Reshaping a nanobody against MmcQ

A tryptophan in a loop of the target, the MmcQ protein from Oscillospiraceae, lay against the third binding loop (CDR3) of a nanobody. The complexes described here were modelled, and every binding outcome was predicted from them rather than measured.

Target: MTRDQIFAYVKEKYSTLPEYLWNSAPNYAVLRNTSNQKWYGIIMDIPENKVGLSGNEKIDVLIIKGKPDDIVHIVEMDGFAPAYHMNKKHWFAIILKHFTEQNKAVVTGLIDKSYQLSGK

Starting nanobody: EVQLQASGGGFVQPGGSLRLSCAASGSLSGFEEVGWFRQAPGKEREFVSAIDSGDSGGSYYADSVKGRFTISRDNSKNTVYLQMNSLRAEDTATYYCAPVHSDAYMPLADYWGQGTQVTVSS

Folding the sequences together gives this model.
């Protein structure tokens, strides 16, 4: 999956437009719940080795909220990792290039859960 | 615009204490969540601690400082404090305060100011 596919999904379902808050990280895109201003996702372009992969090429990861009990299991699965720089108890990373059109529902389902958690 | 300014750094021996201050140039009530970050030379800036102004008032700490550092907030003085006890050589860094999303450990913007230097000498 690509960041543009994520942006299309959240725009259609949640009316979310990406926000870019940092000049030092100009491609970091914040996904905000507009009803309460809470973040429910961030797309970061970071080196592969920051998410347990080989190499130094930048890749897109989607960092979203989850329940702590779920996160301890999810981060051990292929295509997932502990959150980069963020609170690893409440956030986890999805390595977007691991997911295809055939299994994109895994990613969108997790986005929906993150949005629900931000609404509380 | 309202700015946050860090102060109170200094030179201290291992095991010593320092109290940092993060003062708002205007009302601190405009900053719901305030946090501390630090950066040693040649290293990435890292999260240290944050405090929420909500009714339940949450405090957040990086694992490396839990039990040694205490964050507090005094709205009447428009200041957030970081009490640093049991200081170690690895705490040597420039300390910055900034508005944060406390549950994410992320700053709200790139603006950091000059920071305040903490040096723990063995």
């Amino acid at each position: 999956m690509t960041r543009d596919q994520i942006f299309a999904y959240v725009k259609e379902k949640y009316s979310t437009l990406p926000e870019y808050l940092w000049n030092s990280a100009p491609n970091y895109a914040v996904l905000r719940n507009t009803s309460n201003q809470k973040w429910y996702g961030i797309i970061m372009d970071i080196p592969e080795n920051k998410v347990g992969l080989s190499g130094n090429e930048k890749i897109d990861v989607l960092i979203i909220k989850g329940k702590p009990d779920d996160i301890v299991h999810i981060v051990e699965m292929d295509g997932f990792a502990p959150a980069y720089h963020m609170n690893k108890k409440h956030w986890f990373a999805i390595i977007l290039k691991h997911f295809t059109e055939q299994n994109k529902a895994v990613v969108t389902g997790l986005i929906d859960k993150s949005y629900q958690l931000s609404g509380k | 615009e309202v700015q946050l300014q860090a102060s109170g750094g200094g030179f201290v021996q291992p095991g010593g204490s320092l109290r940092l201050s993060c003062a708002a140039s205007g009302s601190l009530s405009g900053f719901e969540e305030v946090g501390w970050f630090r950066q040693a030379p040649g290293k990435e800036r890292e999260f240290v601690s944050a405090i929420d102004s909500g009714d339940s008032g949450g405090s957040y700490y990086a694992d490396s400082v839990k039990g040694r550092f205490t964050i507090s907030r005094d709205n009447s003085k428009n200041t957030v404090y970081l009490q640093m006890n049991s200081l170690r050589a690895e705490d040597t860094a420039t300390y910055y305060c900034a508005p944060v999303h406390s549950d994410a450990y992320m700053p709200l913007a790139d603006y950091w100011g000059q920071g305040t230097q903490v040096t723990v000498s063995s």

Residues are numbered sequentially along each chain, not by an antibody scheme. That tryptophan was the target's W39, met by the binder's H101, A104 and M106, while binder D110 reached the target's W22, N23 and S24. Each trial altered the incumbent, the best design so far, and the changes lay in CDR3 unless noted.

Trial 1 made V100I, and the model judged it much less likely to bind. The valine had no lasting contact with the target, yet with isoleucine the binder could not be placed reliably. The contacts did not explain this.

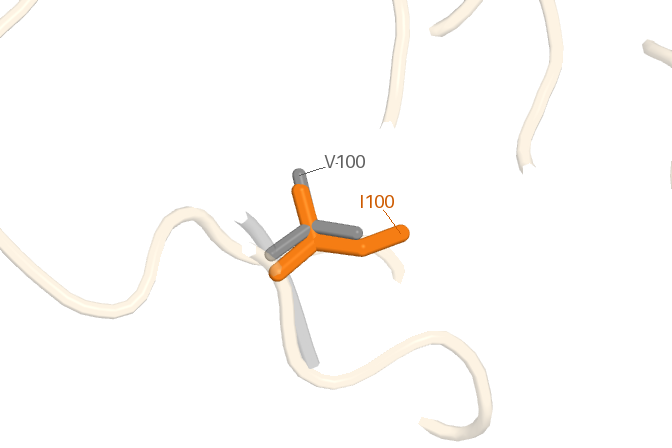
V100I, with no target residue near enough to draw; close-ups show old side chains in gray, new ones in orange and target residues in blue. The close-ups each come from a single predicted structure, whose polar contacts are dashed; the discussion ignores those that don't recur across predictions.

Trial 2, H101R/L108P/D110S, was expected to be a far weaker binder. H101 had hydrogen-bonded to target W39, L108 had only grazed the surface, and D110 had hydrogen-bonded to target N23 and S24. No dependable binding position emerged, and no single change could be blamed.

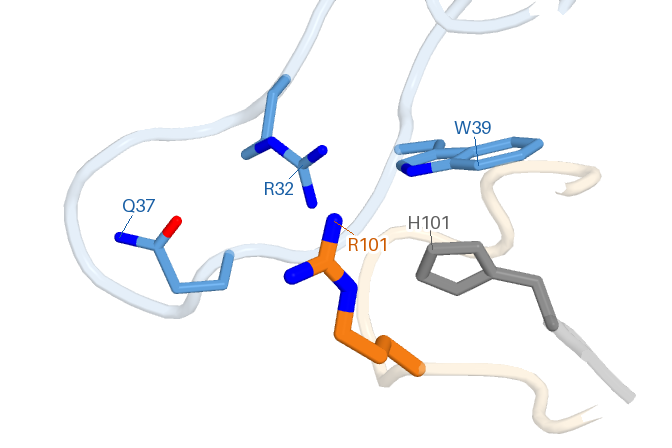
H101R overlaid on the earlier pose, with target R32, Q37 and W39.

Trial 3 combined H101L/Y105R/L108M and was also much less likely to bind, by the model. Leucine could not reproduce the histidine's hydrogen bond to target W39, and arginine replaced a ring resting on target N87. Either might have mattered, but the complex was too uncertain to tell.

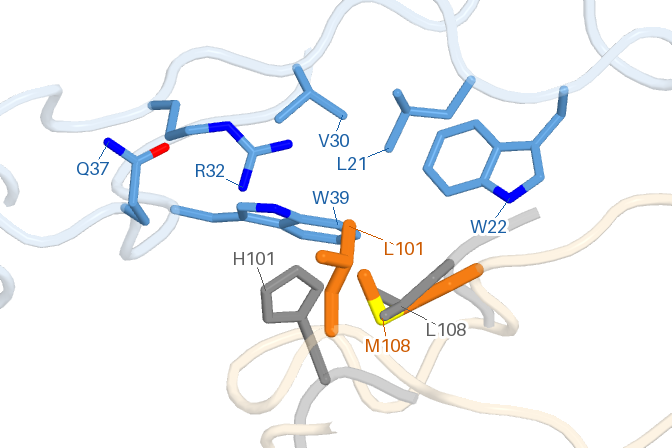
H101L and L108M overlaid on the earlier pose, with target residues including W22 and W39.

With D103W/A104L/A109G, trial 4 gave a much weaker predicted binder. D103 had formed a salt bridge with target K65, A104 had nestled against target W39 and W91, and A109 had been peripheral. The model found no convincing fit, perhaps because the larger side chains crowded the loop.

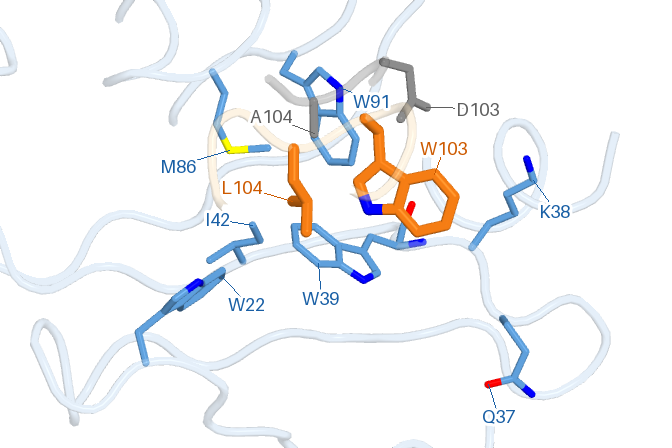
D103W and A104L overlaid on the earlier pose, with target residues including W39, M86 and W91.

Trial 5 tested Y105K alone, and the modelled likelihood of binding fell sharply. The tyrosine had lain against target N87, whereas the lysine variant had no reliable placement. A flexible, charged chain was apparently a poor substitute for the flat ring.

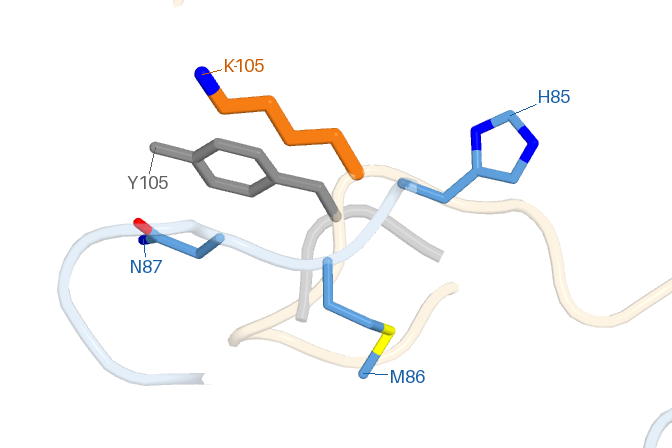
Y105K beside target H85, M86 and N87.

Trial 6, Y105W, was expected to bind more weakly, though the drop was smaller than with lysine. Again the tyrosine's contact with target N87 gave way to an uncertain complex. Aromatic character alone seemed insufficient, so ring size or the hydroxyl may have counted too.

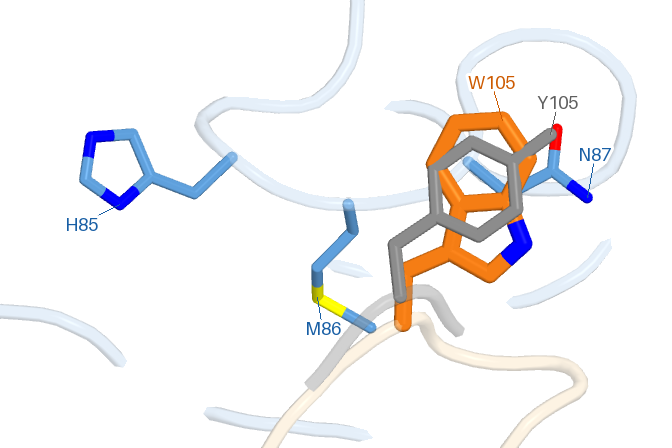
Y105W beside target H85, M86 and N87.

Trial 7 paired D103I/Y105R, which the model made far less likely to bind. The pair removed both the acid that met target K65 and the ring on target N87. With no trustworthy complex, their effects could not be separated.

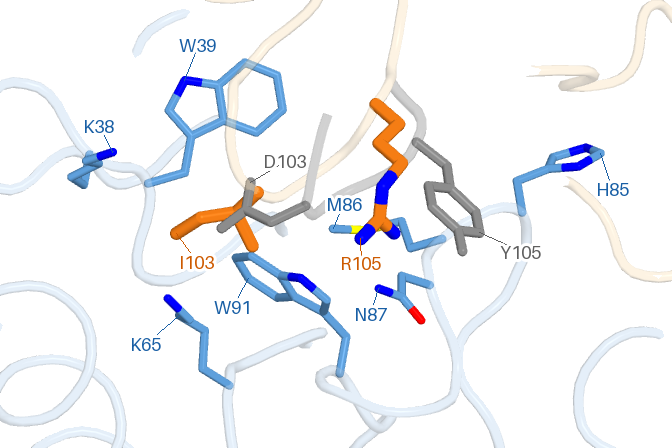
D103I and Y105R overlaid on the earlier pose, with target residues including K65 and N87.

Trial 8, A104V/A109L, yielded a far weaker predicted binder. A104 had fitted against target W39 and W91 while its backbone bonded to that of target N87; A109 had merely brushed target L21 and W22. The variant could not be positioned with confidence, possibly because branched valine needed more room than alanine.

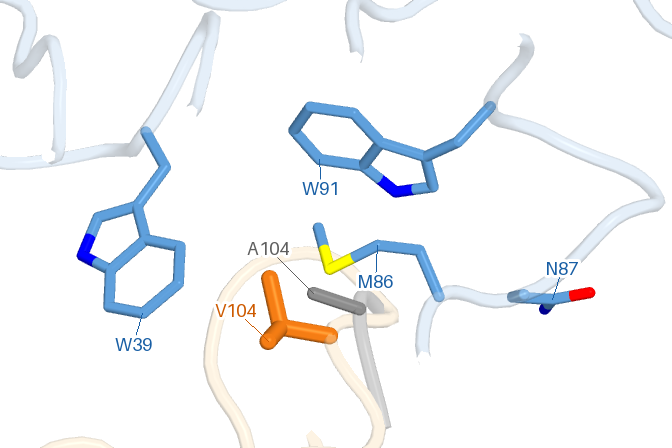
A104V among target W39, M86, N87 and W91.

Trial 9 introduced H101R/A109D, which was more likely to bind, by the model, and became the incumbent. R101 still leaned on target W39 but lost the histidine's hydrogen bond and brought a like charge near target R32. D109, like the alanine, only skimmed target L21 and W22. These contacts did not account for the gain, though the result suggested that H101R alone had not caused the drop in trial 2.

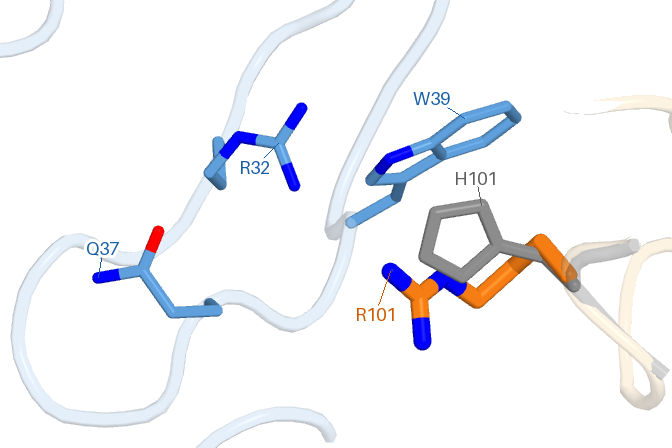
H101R near target R32, Q37 and W39.

Trial 10 added S102D/D103G/M106L, was expected to be a stronger binder, and took over as incumbent. Where serine had made no stable contact, D102 lay against target K38 and W39 and hydrogen-bonded to the W39 backbone. G103 gave up the salt bridge to target K65 but kept a backbone bond to target N87. L106 retained the methionine's contacts with target W22 and W39, exchanging M86 for Y28, M44 and H85, a largely aromatic and greasy patch suited to leucine.

The binder also shifted. Its E32 gained a salt bridge to target K38 and its Y60 met target N87, while its R101 left target W39 and its E44 lost a bond to target H85. No one change could take the credit.

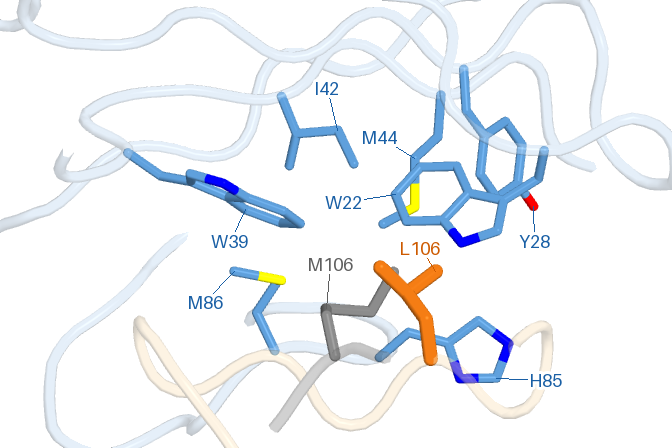
M106L among target residues including W22, Y28, W39, M44 and H85.

Trial 11, D102N/D109G, was about as likely to bind as the incumbent, by the model, and was not kept. N102 lost touch with target K38 but preserved the hydrogen bond to the W39 backbone, and G109 shed a faint contact with target W22. A short polar side chain at 102 therefore seemed more important than its charge.

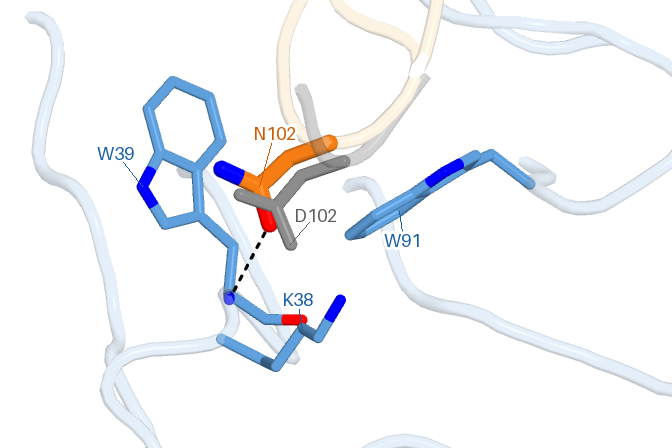
D102N beside target K38, W39 and W91.

For trial 12, D102M/L108M, the prediction was a much weaker binder. M102 still touched target K38 and W39, but its side chain no longer bonded to the W39 backbone. M108 stayed on target W22 and traded Y28 for W39. Binder E32 also lost its salt bridge, and binder L106 left target W39 and M44. New contacts elsewhere apparently could not compensate.

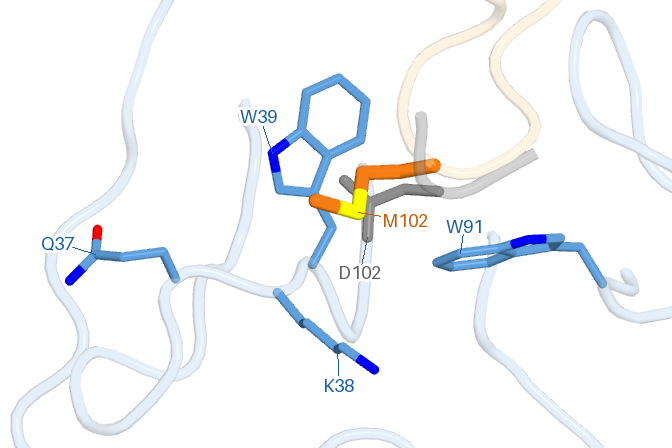
D102M beside target Q37, K38, W39 and W91.

Trial 13 made L106Y, and binding became far less likely in the model. Tyrosine kept target W22, Y28 and H85, reached A25, and added hydrogen bonds to S24 and the H85 backbone, but lost the leucine's hold on W39 and M44. Filling that hydrophobic patch was probably worth more than the added bonds.

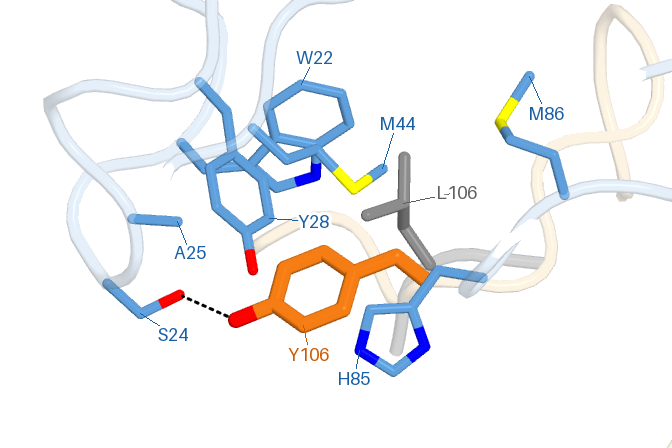
L106Y among target residues including W22, S24, Y28, M44 and H85.

Trial 14, D102Y/P107S, was expected to be a far weaker binder. A bulky ring replaced the aspartate bonded to the target's W39 backbone, and serine replaced a rigid proline resting on target H85. The complex became uncertain; crowding or a looser loop could have been responsible.

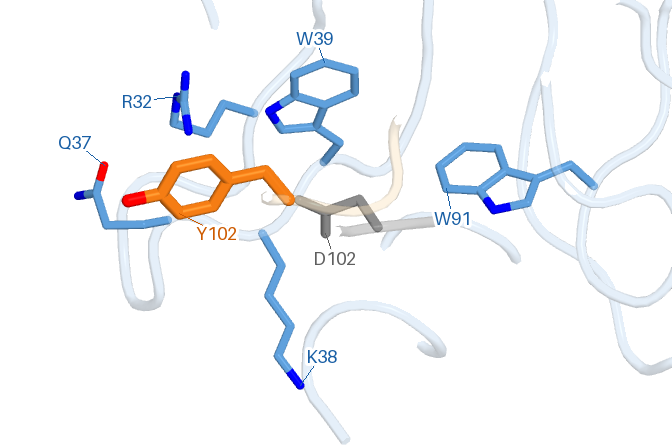
D102Y near target residues including K38, W39 and W91.

Trial 15 tried D102R/L106M, giving a design much less likely to bind, by the model. The aspartate had sat beside target K38 and the leucine had filled the hydrophobic patch, but the variant found no reliable position. A long positive side chain next to that lysine was a plausible cause, though the methionine might have contributed.

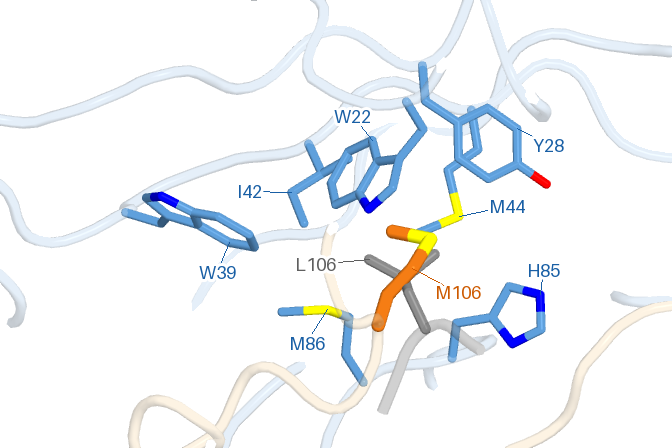
L106M among target residues including W22, Y28, W39 and M44.

Trial 16, Y105R/L106M/L108P, produced a weaker predicted binder. R105 kept the backbone bond to target H85 and lay along H85, M86 and N87, but lacked the tyrosine's hydrogen bond to N87. M106 lost target W39 and M44, and P108 moved from target W22 and Y28 to L21 and W39. Looser hydrophobic packing may have outweighed the hydrogen bonds gained elsewhere.

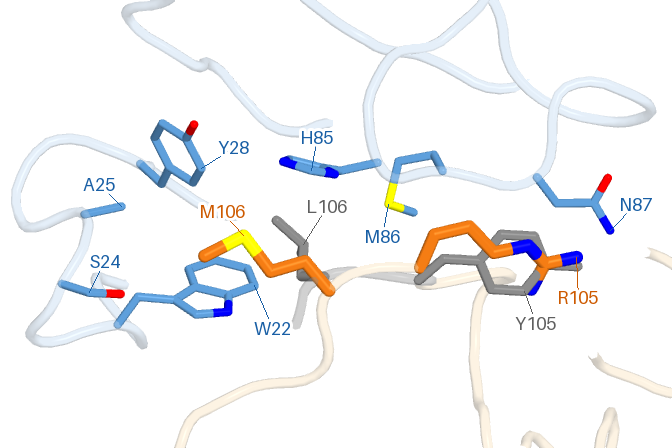
L106M and Y105R with target residues including W22, Y28, H85 and N87.

Trial 17 placed G58D in CDR2; it was expected to be a stronger binder and became the incumbent. Glycine had made no persistent contact, whereas aspartate formed a salt bridge with target K89, the likeliest source of the gain. Binder Y105 also met target M86, and binder D109 settled against target W22 and bonded to the N23 backbone.

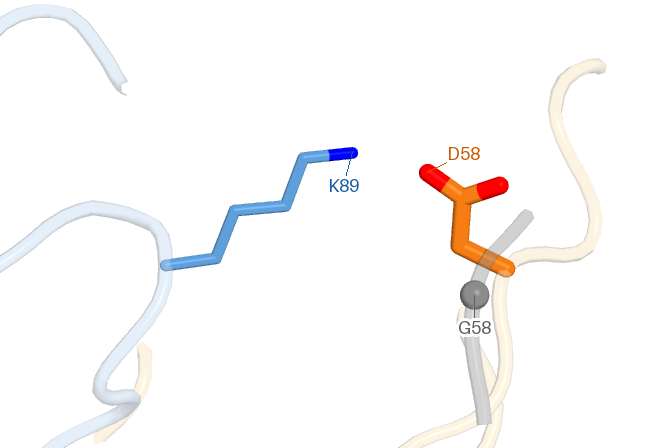
G58D beside target K89.

This design was the best overall, carrying G58D/H101R/S102D/D103G/M106L/A109D. Its interface was modelled with confidence, and it was predicted to be far more likely to bind than the starting nanobody.

Final nanobody: EVQLQASGGGFVQPGGSLRLSCAASGSLSGFEEVGWFRQAPGKEREFVSAIDSGDSGDSYYADSVKGRFTISRDNSKNTVYLQMNSLRAEDTATYYCAPVRDGAYLPLDDYWGQGTQVTVSS

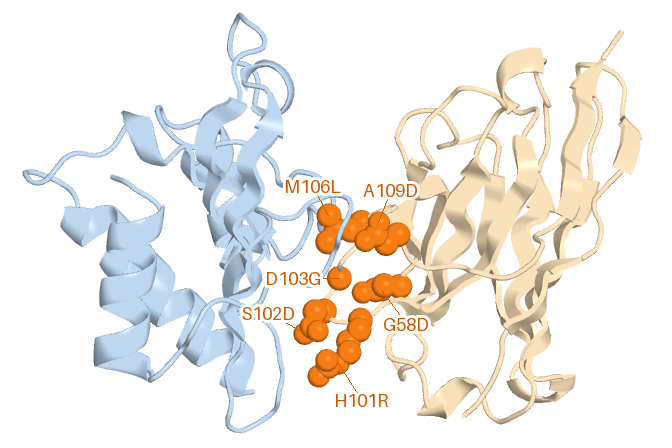
The final complex, with the target pale blue, the binder pale orange and the side chains that differ from the start as orange spheres.

Against this target, the predictions favored a hydrophobic centre flanked by acids. Leucine suited binder position 106, covering target W22, Y28, W39, M44 and H85, with L108 alongside. Position 102 appeared to need a short polar side chain, aspartate or asparagine, bonded to the target's W39 backbone. Small G103 and A104 lay close to the target's N87 and M86, and tyrosine was preferred at 105. Binder E32 and D58 paired with target K38 and K89, and D109 bonded to the target's N23 and S24, although glycine there had been tolerated in an earlier design.

The predictions disfavored isoleucine at 100, tyrosine at 106, and lysine or tryptophan at 105. Designs with large side chains at 102, 103 or 104 also fared badly, although those always came with other changes. Extra hydrogen bonds did not rescue variants whose residue 106 had lost touch with target W39 and M44.